Client: The target is the molybdopterin synthase sulfur carrier subunit from Thermotogae.

Its sequence: MKIEVKFFATLRLYLGVASINLECEEPITVRELIEYLVNKFNDKKIKEYLLEDGKIRVGTMILINGKNIIHLDGLDTQIEEGIISIFPPAGGG

The starting antibody Fv, with heavy (HC) and light (LC) chains each numbered sequentially: VH: QVQLVQSGAEVKKPGASVKVSCKASGYGANKRFIHWVRQAPGQGLEWMGYIYPADGETKYNEKFKGKATMTSDTSASTAYMELSSLRSDDTAVYYCARHSSSSLFSWGYWGQGTTVTVSS VL: DIVMTQSPSTLSASVGDRVTITCKASQSISIYLAWYQQKPGKAPKLLISDATNLQSGVPSRFSGSGSGTEFTLTISSLQPDDFATYFCQQEYGGGYTFGQGTKLEIK

Consultant: All structures and binding effects here are computed predictions, not laboratory measurements.

Client: The first mutant has leucine in place of HC Arg32, alanine in place of HC His99 and threonine in place of LC Tyr92. What happens?

Consultant: On the target, the arginine forms salt bridges with Glu32 and Glu35, the histidine touches Glu35 and hydrogen-bonds to Asn39, and the tyrosine rests against Lys45 and Glu48. Predicted affinity falls. Leucine still touches Glu32, alanine grazes Glu35 and threonine meets Lys44. Losing the charge pairs is a plausible cause.

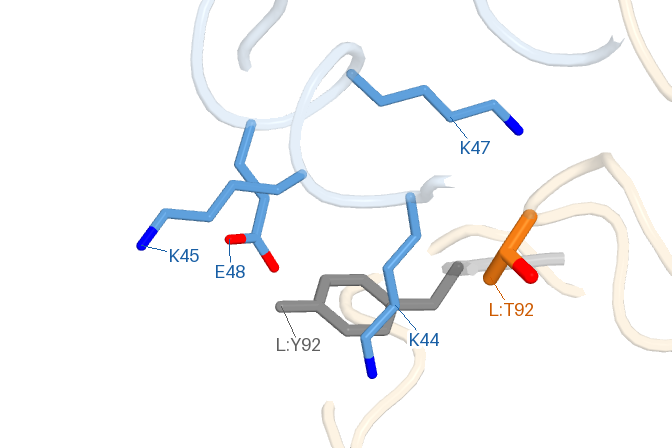
Threonine (orange) in place of LC Tyr92 (gray), with target Lys44, Lys45 and Glu48 (blue). In every panel, a dashed line is a polar contact in that particular model; the text follows the consensus of the predictions, so the two can differ.

Client: Back on the starting design, what about threonine in place of HC Phe33, tyrosine in place of HC His99 and valine in place of LC Glu91?

Consultant: Both HC residues contact target Asn39, and the glutamate's backbone bonds to target Lys47. Predicted affinity decreases sharply. No reliable pose emerges, perhaps because the surface around Asn39 is reshaped.

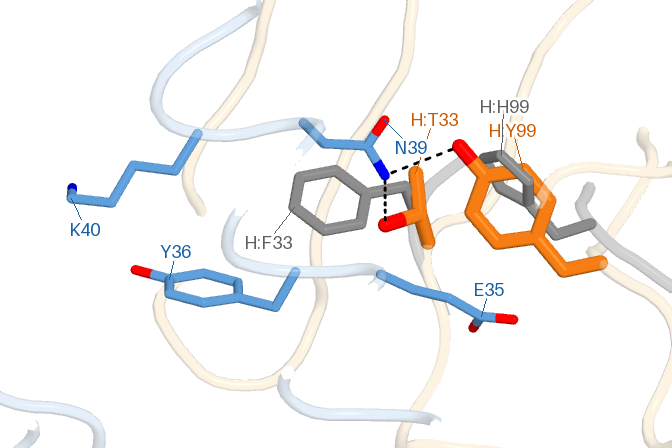
HC Thr33 and Tyr99 mutations, with target Glu35, Tyr36 and Asn39.

Client: And tyrosine in place of HC Lys31, asparagine in place of HC Phe33 and leucine in place of LC Gly95?

Consultant: The lysine pairs with target Glu32, the phenylalanine covers target Tyr36, and the glycine's backbone bonds to target Asn42. This is predicted to diminish binding greatly. The pose is uncertain, but removing both a charge pair and aromatic packing could be costly.

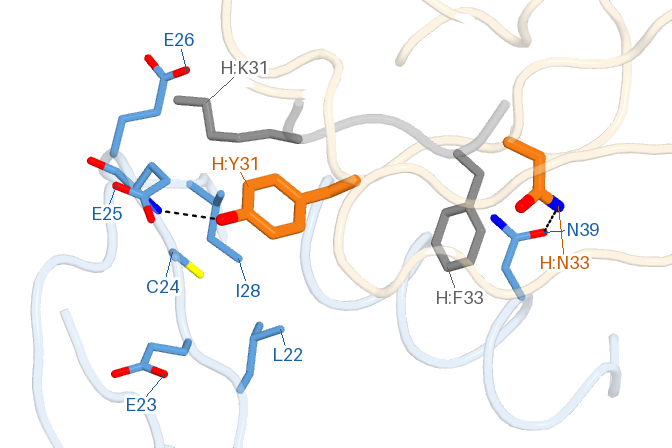
HC Tyr31 and Asn33 mutations, with target Glu26, Ile28 and Asn39.

Client: Suppose tyrosine in place of HC Lys31 accompanies glutamate in place of HC Asp55 and leucine in place of LC Tyr92?

Consultant: The lysine also touches target Glu26 and Ile28, the aspartate grazes target Glu23, and LC Tyr92 meets target Lys45 and Glu48. Predicted affinity falls steeply, with no dependable contacts to explain why.

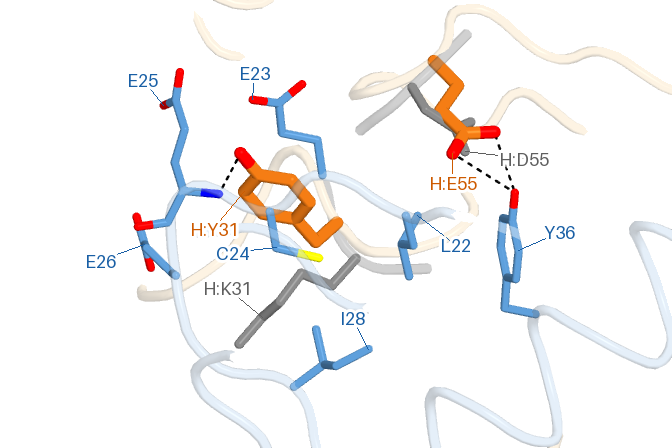
HC Tyr31 and Glu55 mutations, with target Glu23, Glu26 and Ile28.

Client: What of isoleucine in place of HC Lys31, leucine in place of HC His99 and aspartate in place of LC Glu91?

Consultant: The originals bond to target Glu32, Asn39 and Lys47, respectively. Predicted affinity decreases greatly, and the pose is unresolved. The hydrocarbon side chains presumably cannot replace the polar bonds.

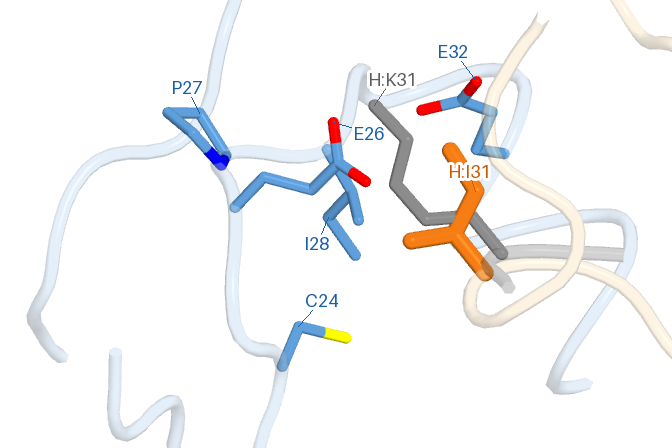
HC Ile31 overlaid on the earlier pose, with target Glu26, Ile28 and Glu32.

Client: Next, tyrosine in place of both HC Phe33 and LC Ile31, with asparagine in place of LC Glu91?

Consultant: The phenylalanine lies against target Tyr36 and Asn39, the isoleucine meets target Asp53, and the glutamate bonds to target Lys47. Predicted affinity falls markedly. The extra hydroxyl at HC 33 might crowd the helix, though no trustworthy pose confirms it.

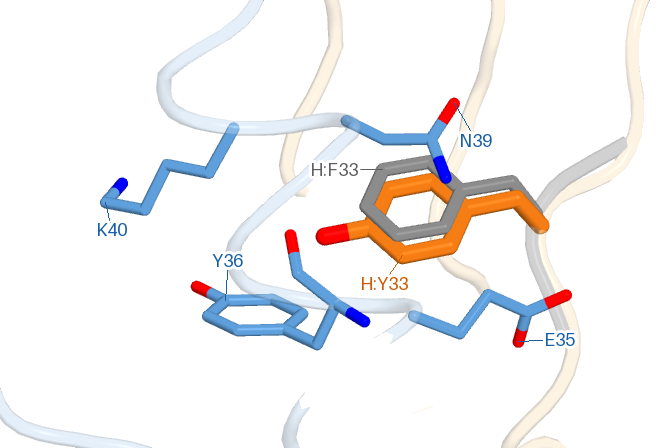
HC Tyr33 overlaid on the earlier pose, with target Tyr36 and Asn39.

Client: And the same mutant, but with lysine in place of LC Ile31?

Consultant: That isoleucine's neighbor, target Asp53, is acidic. Predicted affinity again decreases sharply, without a settled pose. The shared mutations are suspects, but neither is isolated.

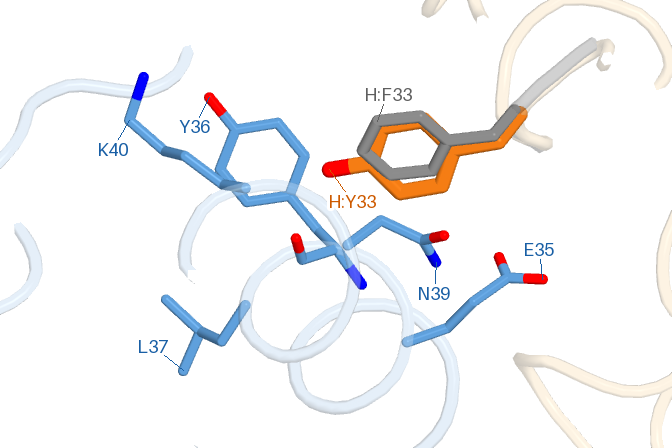
HC Tyr33 overlaid on the earlier pose, with target Tyr36, Leu37 and Asn39.

Client: How about leucine in place of HC Tyr27, threonine in place of HC His35 and aspartate in place of HC Tyr50?

Consultant: The first only brushes the target, while the others hydrogen-bond to its Asn39. The mutant is predicted to diminish binding severely. Its placement is unclear, but the shorter side chains may not reach Asn39.

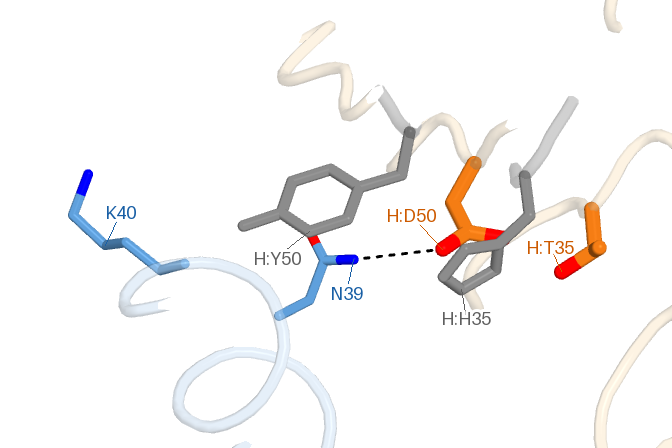
HC Thr35 and Asp50 mutations, with target Asn39 and Lys40.

Client: Then phenylalanine in place of HC Lys31, valine in place of LC Ile31 and threonine in place of LC Gly95?

Consultant: Those positions contact target Glu32, Asp53 and Asn42, respectively. Predicted affinity falls heavily, leaving no credible pose. Like tyrosine and isoleucine, phenylalanine lacks the charge HC 31 seems to need.

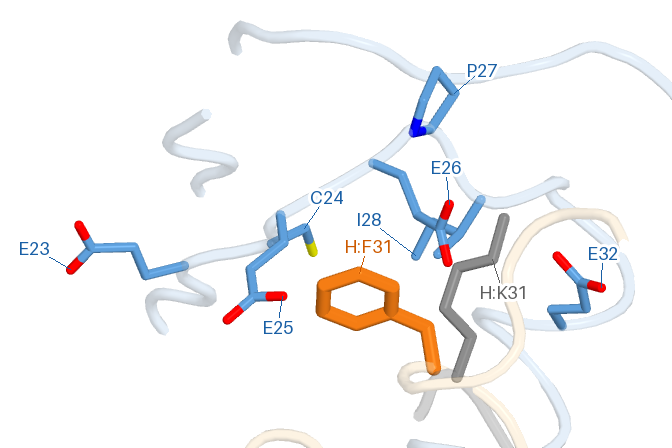
Phenylalanine in place of HC Lys31, with target Glu26, Ile28 and Glu32.

Client: What if tyrosine in place of both HC Phe33 and LC Ile31 joins threonine in place of LC Gly95?

Consultant: Their original target partners include Tyr36, Asp53 and Asn42. Predicted affinity decreases steeply, even with LC Glu91 intact. The pose is too uncertain to identify a cause.

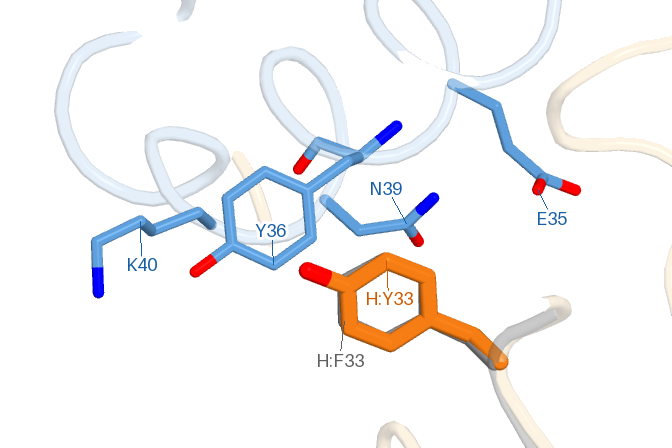
HC Tyr33 overlaid on the earlier pose, with target Glu35, Tyr36 and Asn39.

Client: And phenylalanine in place of HC Leu104, serine in place of LC Thr52 and glutamine in place of LC Tyr92?

Consultant: The leucine touches target Arg31, the threonine has no consistent partner, and the tyrosine meets target Lys45 and Glu48. This is predicted to diminish binding greatly. Without a reliable structure, the reason stays open.

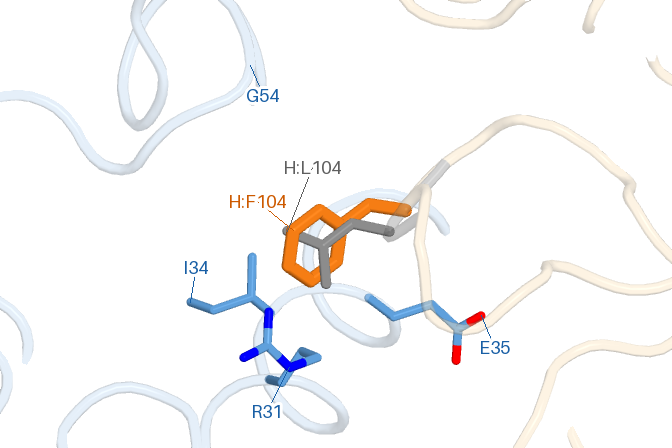
HC Phe104 overlaid on the earlier pose, with target Arg31, Ile34 and Glu35.

Client: What about alanine in place of both HC Asp55 and His99, with leucine in place of HC Phe105?

Consultant: On the target, the aspartate grazes Glu23, the histidine contacts Glu35 and Asn39, and the phenylalanine covers Val38, Lys47 and Leu51. Predicted affinity rises, making this the current lead.

The pose shifts, setting HC Leu105 against target Val38, Asn39 and Lys44. HC Ala54 and Thr74 gain hydrogen bonds to target Glu25, while HC positions 35, 50 and 99 lose theirs to Asn39. The new alanines make little contact. Smaller side chains, and less negative charge near an acidic surface, may together permit the shift.

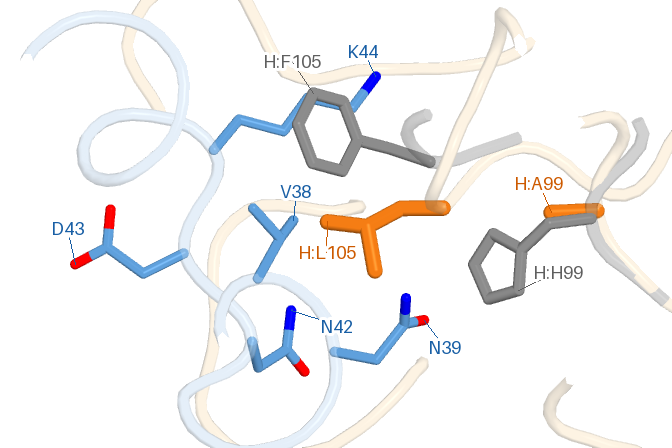
HC Leu105 and Ala99, with the old binder overlaid on the new pose, beside target Val38, Asn39 and Lys44.

Client: On that lead, how about methionine in place of HC Glu57, asparagine in place of HC Leu104 and tryptophan in place of LC Glu91?

Consultant: HC Glu57 bonds to target Tyr36 and Lys40, the leucine touches target Glu35, Val38 and Lys47, and LC Glu91 pairs with target Lys44. Predicted affinity decreases. Methionine and tryptophan still touch Lys40 and Lys44, but asparagine finds no lasting partner. Packing probably fails to compensate for the lost salt bridges.

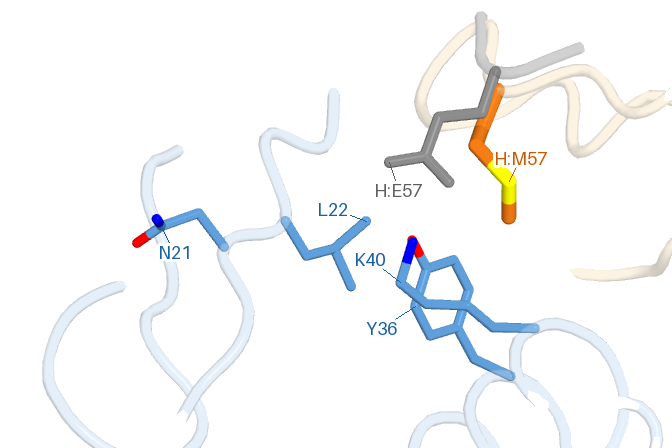
Methionine in place of HC Glu57, with target Tyr36 and Lys40.

Client: And aspartate in place of HC Ser102, arginine in place of LC Tyr32 and threonine in place of LC Tyr92?

Consultant: In the current lead, the serine skims target Lys47, LC Tyr32 contacts target Lys44 and Glu48, and LC Tyr92 grazes target Asn42. The mutant is predicted to boost binding and becomes the current lead. The arginine and the threonine's backbone hydrogen-bond to Asn42, which may outweigh losing LC Glu91's salt bridge. The aspartate has no stable contact.

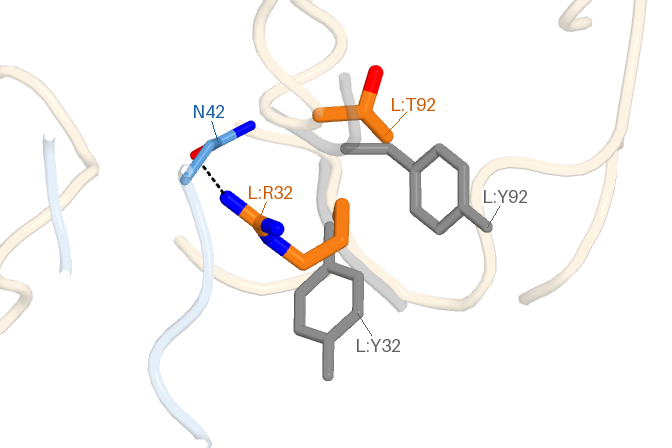
LC Arg32 and Thr92, with the old binder overlaid on the new pose, beside target Asn42.

Client: From there, glutamate in place of HC Lys31, tyrosine in place of HC Leu104 and leucine in place of LC Thr92?

Consultant: The originals engage target Glu32, Val38 and Asn42, respectively. Predicted affinity falls sharply. Tyrosine meets target Lys47 and the new leucine keeps the backbone bond, but glutamate sits beside target Glu26 and Glu32, suggesting repulsion.

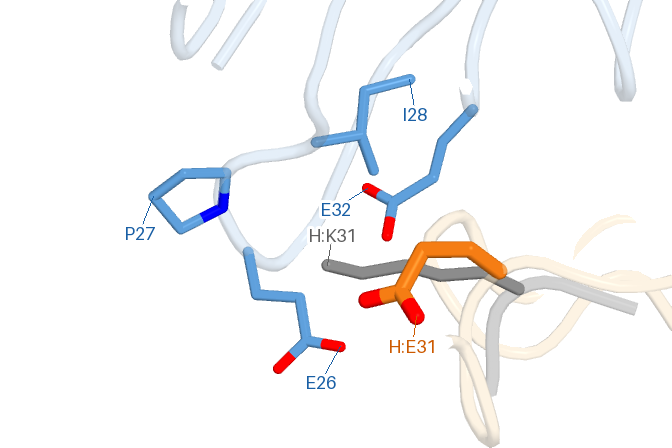
Glutamate in place of HC Lys31, with target Glu26 and Glu32.

Client: Which design comes out best?

Consultant: The one carrying HC Ala55, Ala99, Asp102 and Leu105 with LC Arg32 and Thr92. Predicted affinity increases greatly over the start, and the interface is modelled with confidence.

Its sequence: VH: QVQLVQSGAEVKKPGASVKVSCKASGYGANKRFIHWVRQAPGQGLEWMGYIYPAAGETKYNEKFKGKATMTSDTSASTAYMELSSLRSDDTAVYYCARASSDSLLSWGYWGQGTTVTVSS VL: DIVMTQSPSTLSASVGDRVTITCKASQSISIRLAWYQQKPGKAPKLLISDATNLQSGVPSRFSGSGSGTEFTLTISSLQPDDFATYFCQQETGGGYTFGQGTKLEIK

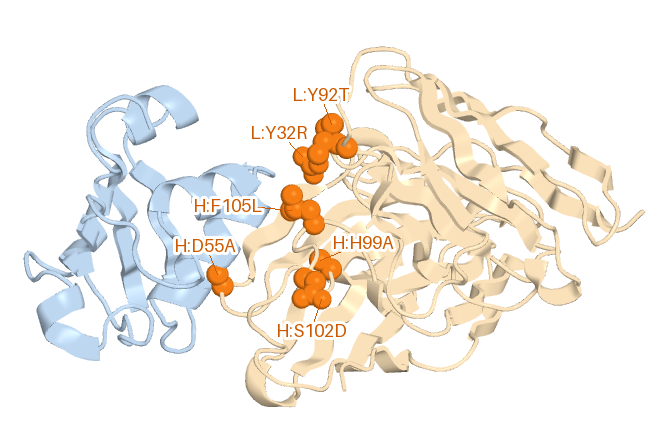
The final complex, with the target pale blue, the binder pale orange and mutated side chains as orange spheres.

Client: So what does this target want?

Consultant: The predictions favor positive side chains at HC 31 and 32, facing target Glu32 and Glu35, and acidic ones at HC 57 and LC 50, facing target Lys40 and Lys44. They also favor aromatic HC Phe33 and Tyr52 against target Tyr36, leucines at HC 104 and 105 against target Val38, and small residues at HC 55 and 99. Hydrogen bonds run from HC Ala54 and Thr74 to target Glu25, and from LC Arg32 and the LC 91 and 92 backbones to target Asn42.

Because the mutations come in groups, individual roles are inferred. Still, the predictions argue against replacing HC Phe33, trading salt bridges for hydrophobic contact, and especially removing or reversing the charge of HC Lys31.